# Designing a minibinder for the major tail protein

Target, the major tail protein: MHMAGNADNVKLWDGADVLIFTGTGVPSTSATPATLPATITDPWPTDWKYVGLLKGDSGFQDSREWSETDIPAWGYGTVKVSSKDFKDTRKFTALEDNETTFGLIWPGSDDTKIVVPKPANRYIAFQLVDEDGGVERYISKRKARIWAPNWNQVEGQVDGYEFDSRIFPDSNKELYRVQKAA

Starting minibinder: GAREFYEDVARRMRAVLADPSLTPYQKHLELKRIFYRAMRVYKQYEGVTLRGLVELYQRFRDALEAQQ

A model of the two together, with the target as the first chain:
């Protein structure tokens, strides 16, 4: 079975993962032991924790937004000046209730207490496996702001836990380190 | 039917666990590929639920971890 749509230029994926860095400091290939995979074929270091299975029909949804501010024209006619605030939000829906997803939904909480949550700030990675078995990784350069606005502990089962992750550019305007197979 | 669908998925996952040419990391990726392909089509098969597929995958993920 293949998916069909109006635009057949969409790359199909056969797997998707979200990973959360649970270590300290900035993930690095120079740490001992390394806290970042050096190449696409290296397994994730143990401080990167899988969110678990993702809901396939949700995939990763990127949302990119600008804002515009119109300035009224005077003199020569209409002058439009836009002020652009770039927002890159990648959304995912996790199917599993595990230590990693719990820590994103309820930072500071544990088996004995639930603390009022605020968005989690974590390095995040997205791993994709395409239909040919090729692997791509997108590893955030900065901590993402991760939030599950609609999570309800009572029934977070198979319907999934929807997360927003806001991805921020670093000082070089880079959002991700990218690793790709051949 | 549902039983045949689940048995086919399980057969594919068992083959991954048994494959000596795959590293544990590669086995992990292959189990997920099988799951996501099944998730794309399961609604076409009466009696197959997303919960059932998730539980099946989790059993094989646990088995893979036990191999290590």
């Amino acid at each position: 079975m293949h998916m069909a749509g109006n635009a057949d230029n969409v790359k199909l994926w056969d797997g998707a993962d979200v990973l959360i860095f649970t270590g300290t400091g900035v993930p690095s290939t120079s740490a001992t032991p390394a806290t970042l995979p050096a190449t696409i074929t290296d397994p994730w270091p143990t401080d990167w924790k899988y969110v678990g299975l993702l809901k396939g029909d949700s995939g990763f949804q990127d949302s990119r937004e600008w804002s515009e501010t119109d300035i009224p024209a005077w003199g020569y006619g209409t002058v439009k000046v836009s002020s652009k605030d770039f927002k890159d939000t990648r959304k995912f829906t996790a199917l599993e209730d595990n230590e990693t997803t719990f820590g994103l939904i309820w930072p500071g909480s544990d088996d004995t207490k639930i603390v009022v949550p605020k968005p989690a700030n974590r390095y995040i990675a997205f791993q994709l496996v395409d239909e040919d078995g090729g692997v791509e990784r997108y590893i955030s350069k900065r901590k993402a702001r991760i939030w599950a606005p609609n999570w309800n502990q009572v029934e977070g089962q198979v319907d999934g836990y929807e997360f927003d992750s806001r991805i921020f550019p670093d000082s070089n305007k880079e959002l991700y380190r990218v690793q790709k197979a051949a | 039917g549902a039983r045949e669908f689940y048995e086919d998925v399980a057969r594919r996952m068992r083959a991954v666990l048994a494959d000596p040419s795959l590293t544990p990391y590669q086995k992990h990726l292959e189990l997920k590929r099988i799951f996501y392909r099944a998730m794309r089509v399961y609604k076409q098969y009466e009696g197959v639920t997303l919960r059932g597929l998730v539980e099946l995958y989790q059993r094989f993920r646990d088995a893979l971890e036990a191999q290590q």

All structures and binding outcomes here are predictions from a computer model of the interface, not measurements.

## Helix 2 of the binder

Trial 1. What effect does H28Y have on the starting binder's affinity for the target?

Prediction: Modelled affinity increases. The binder's H28 rests against the target's Y50. Tyrosine keeps that contact and adds a hydrogen bond to the target's D17, while the binder's K32 trades its packing against D17 for contact with the target's L53. The longer, hydroxyl-tipped side chain probably fits this spot better. The H28Y design becomes the incumbent, the running best on which the next mutation is made.

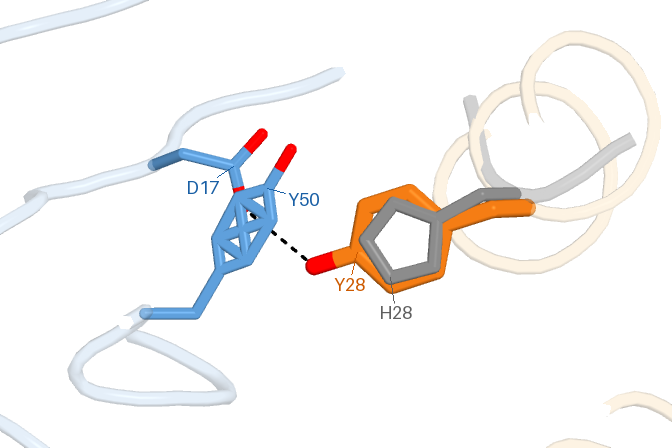
H28Y with the old side chain in gray, the new one in orange, and the target's D17 and Y50 in blue. The close-ups each come from a single predicted structure, whose polar contacts are dashed; some don't hold up in repeat predictions, and the text doesn't count them.

Trial 2. Would R33M be a gain or a loss for binding?

Prediction: A large loss is expected. The binder's R33 forms a salt bridge with the target's D14 and a hydrogen bond to the backbone of its E131. With methionine, the model cannot place the binder with confidence. An uncharged, nonpolar side chain is probably a poor partner for this acidic patch. The incumbent stays.

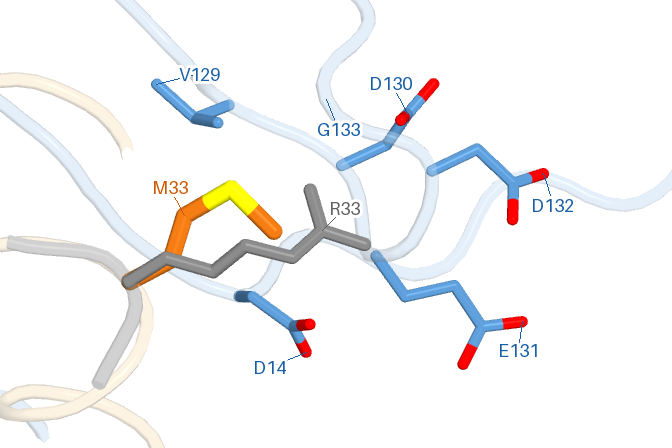
R33M among target residues including D14, V129 and E131.

Trial 3. How does binding shift, if at all, with K32R?

Prediction: Computed binding shifts downward. The binder's K32 pairs with the charge of the target's D17 and touches its L53. Arginine preserves the positive charge, yet no reliable bound arrangement emerges. Its bulkier tip may be hard to accommodate, though there are no new contacts to confirm this. The mutation is dropped.

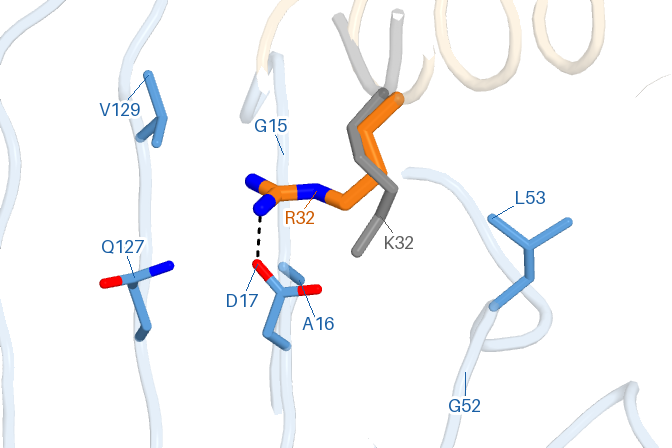
K32R with nearby target residues including G15, A16, D17 and L53.

Trial 4. What does M39D do to affinity?

Prediction: Affinity is expected to increase. The binder's M39 lies against the target's K55 and G56, whereas aspartate only grazes G56. Meanwhile, the binder's Y36 gains contact with the target's L53. The shorter side chain may let that neighboring ring settle more closely; no salt bridge to K55 appears. M39D joins H28Y in the incumbent.

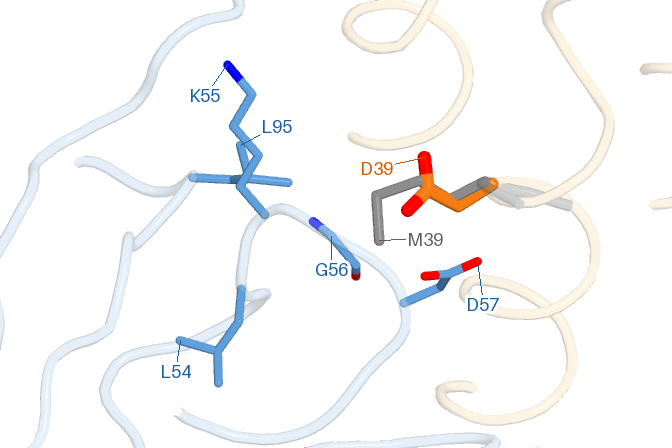
M39D beside the target's L54, K55, G56, D57 and L95.

Trial 5. Does Q44N amount to a gain or a loss for binding?

Prediction: Neither one, as modelled binding is about the same. At binder position 44, neither glutamine nor asparagine makes a lasting contact with the target, which likely explains why shortening the side chain matters so little. The incumbent keeps Q44.

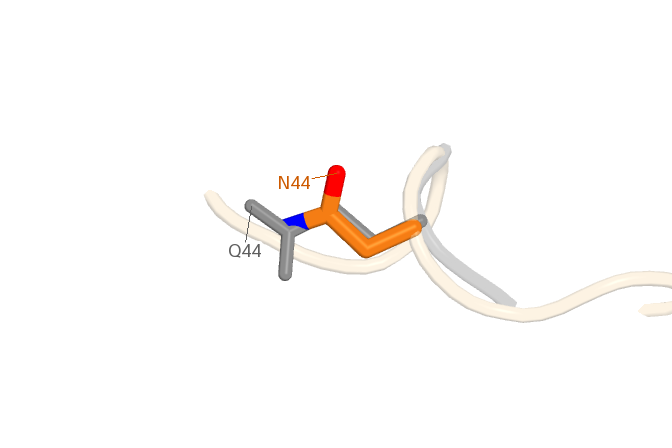
Q44N, with no target residue close enough to be drawn.

## Helix 3 of the binder

Trial 6. Which way, if any, does Q58E move binding?

Prediction: It moves sharply downward in the model. The binder's Q58 hydrogen-bonds to the target's E96, and the glutamate variant yields no trustworthy complex. Glutamate has nearly the same shape but lacks the amide's hydrogen bond donor, and its negative charge would plausibly repel E96. Q58 stays.

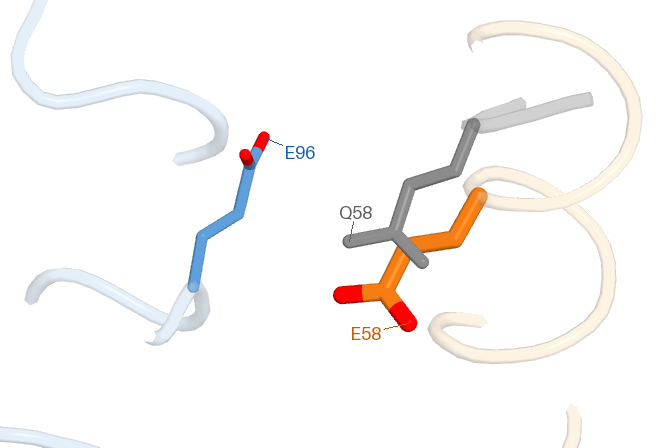
Q58E and the target's E96.

Trial 7. How does L50W affect affinity?

Prediction: Computed affinity decreases greatly. The binder's L50 makes a hydrophobic contact with the target's L95. Tryptophan keeps it and also reaches the target's V158, and the binder's Y28 gains contact with the target's D17. However, the binder's Y36 loses its hydrogen bond to the target's A16 backbone and its contact with L53, and the binder's Q58 loses its bond to the target's E96. The large ring seems to win local contact by disturbing the wider interface. It is not kept.

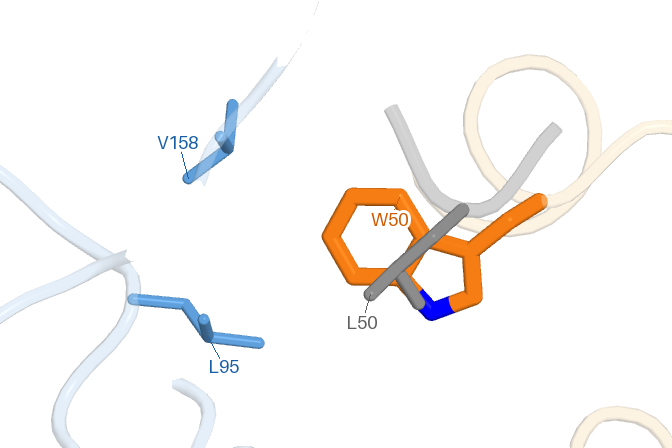
L50W with the target's L95 and V158.

Trial 8. Would binding gain or lose from L50F?

Prediction: A loss is expected. Unlike leucine, phenylalanine holds no consistent contact with the target's L95, and the binder's R37 loses a hydrogen bond to the target's E131 backbone. Hydrophobicity alone appears insufficient, and a flat ring may fit less well than leucine's branched tip. The incumbent is unchanged.

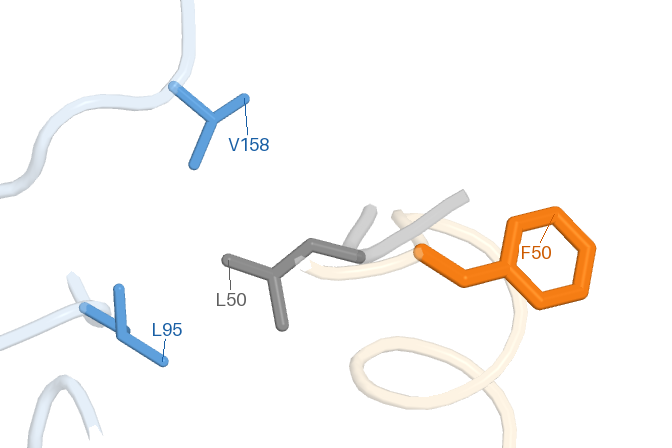
L50F beside the target's L95 and V158.

Trial 9. Does binding shift with L50D, and in which direction?

Prediction: Modelled binding shifts downward. Aspartate also gives up the contact with the target's L95. The binder's K32 gains a hydrogen bond to the target's A16 backbone, but the binder's Y36 parts from the target's L53. Together with the aromatic variants, this suggests that position 50 needs both nonpolar character and moderate size. L50 remains.

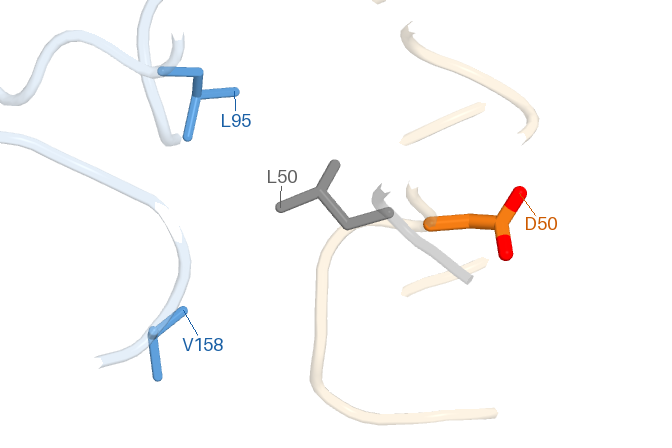
L50D near the target's L95 and V158.

## The binder's rings near the target's Y50 and L53

Trial 10. What is the effect on affinity of Y28H, which restores the starting residue?

Prediction: Affinity decreases in the model. Both rings touch the target's Y50. With histidine, the binder's K32 gains a hydrogen bond to the target's G52 backbone, while the binder's Y36 loses contact with the target's L53. The bond from Y28 to the target's D17 seen in trial 1 is not evident in this incumbent, so tyrosine's advantage may also lie in how it seats the helix. Y28 is retained.

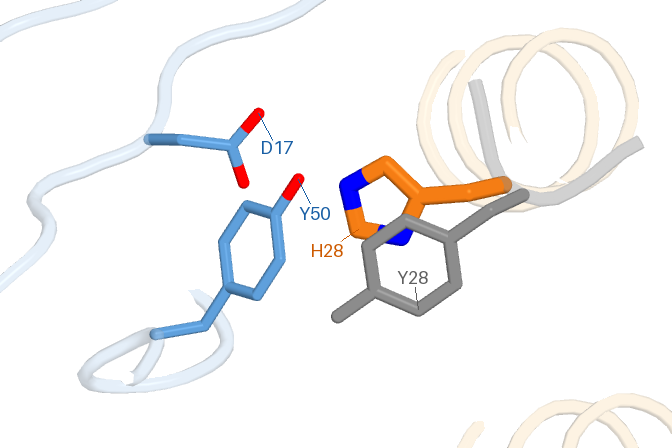
Y28H with the target's D17 and Y50.

Trial 11. Is Y57K a gain or a loss for binding?

Prediction: A large computed loss. The binder's Y57, on helix 3, leans against the target's L53. With lysine, the model finds no dependable way to dock the binder. Replacing a broad ring with a flexible, charged chain probably removes a good cover for this hydrophobic residue. The incumbent keeps Y57.

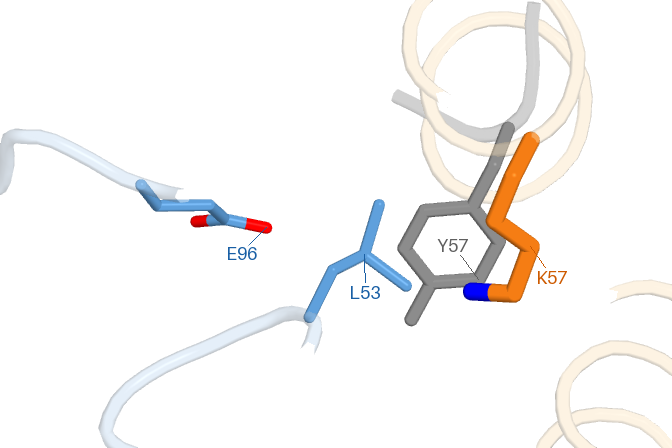
Y57K with the target's L53 and E96.

## Helix 2 opposite the target's D14 and D17

Trial 12. How, if at all, does binding change with R33K?

Prediction: It is expected to shift upward. In the incumbent, R33 touches the target's D14 and forms a salt bridge with it. Lysine keeps the contact, but a hydrogen bond between the residues' backbones replaces the bridge. Elsewhere, the binder's Q58 gains packing against the target's E96, and the binder's R37 loses its bond to the target's E131 backbone. Given the methionine result, positive charge near this acidic patch may matter more than a particular salt bridge. R33K is carried forward with H28Y/M39D.

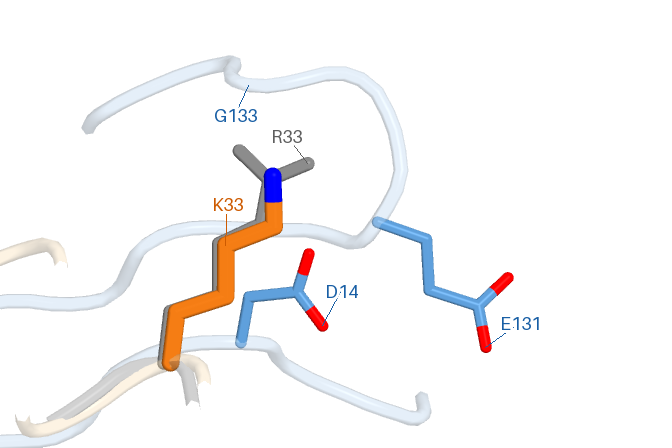
R33K with the target's D14, E131 and G133.

Trial 13. What happens to affinity with K32M?

Prediction: There is no discernible effect on computed affinity. Methionine gives up the salt bridge to the target's D17 but still touches that residue and adds contact with G15. The binder's Y28 and K33 gain contacts with the target's D17 and V129, respectively. The added packing may offset the lost bridge, suggesting that charge is dispensable at position 32. The incumbent stays as it is.

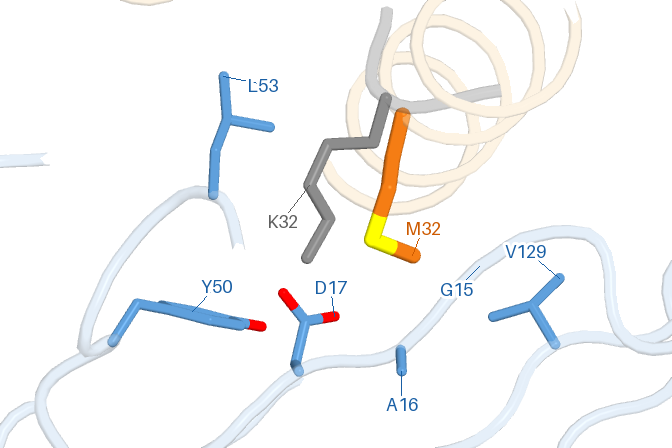
K32M among target residues including G15, D17 and V129.

Trial 14. Would K32Q bring a gain or a loss in binding?

Prediction: A modelled gain. In place of lysine's salt bridge, glutamine hydrogen-bonds to the target's D17 and A16 backbone and nestles against G15. The binder's Y28 gains contact with D17, while its Y36 loses the bond to A16. A compact amide, able to donate and accept hydrogen bonds, appears well suited to this target strand. K32Q enters the incumbent.

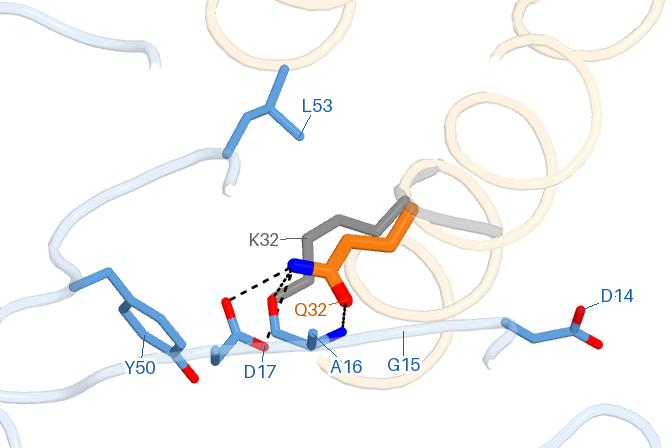
K32Q with target residues including G15, A16 and D17.

Trial 15. With Q32 in place, does the reversal K33R shift binding?

Prediction: Computed binding doesn't shift appreciably. Arginine keeps lysine's backbone hydrogen bond and packing with the target's D14 and adds a salt bridge, to no clear benefit. Lysine's advantage in trial 12 may therefore depend on its neighbor at position 32. The incumbent keeps K33.

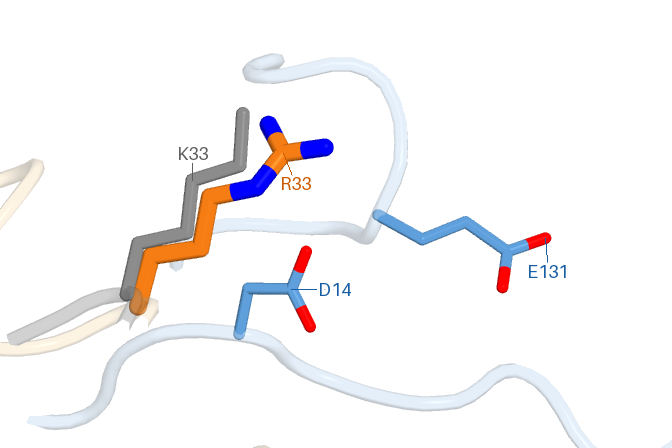
K33R with the target's D14 and E131.

## The whole interface

The best design carries H28Y/K32Q/R33K/M39D. It is predicted to bind far better than the starting design, and its interface is modelled with confidence.

Final sequence: GAREFYEDVARRMRAVLADPSLTPYQKYLELQKIFYRADRVYKQYEGVTLRGLVELYQRFRDALEAQQ

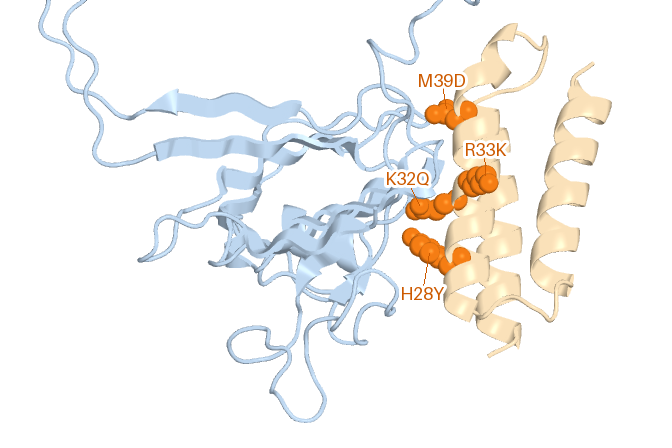
The final complex, with the target in pale blue, the binder in pale orange and the H28Y/K32Q/R33K/M39D side chains as orange spheres.

What does this target want from a binder?

On the binder's helix 2, the predictions favor tyrosine at 28 against the target's Y50 and D17, and glutamine at 32 to hydrogen-bond with A16 and D17. They favor lysine or arginine at 33 beside the target's D14, and aspartate over methionine at 39. On helix 3, they favor leucine at 50 against the target's L95, tyrosine at 57 against L53, and glutamine at 58 facing E96.

Other binder residues carry the modelled interface but are untested by mutation. R37 and R40 form salt bridges with the target's D14, as R61 does with its E96. F35, Y36 and V54 surround the target's L53, and Y25 hydrogen-bonds to the target's Q127 and R137.

The predictions argue against methionine at binder position 33 and glutamate at 58, both of which face acidic target residues. They also disfavor histidine at 28, arginine at 32, lysine at 57, and either an aromatic ring or aspartate at 50.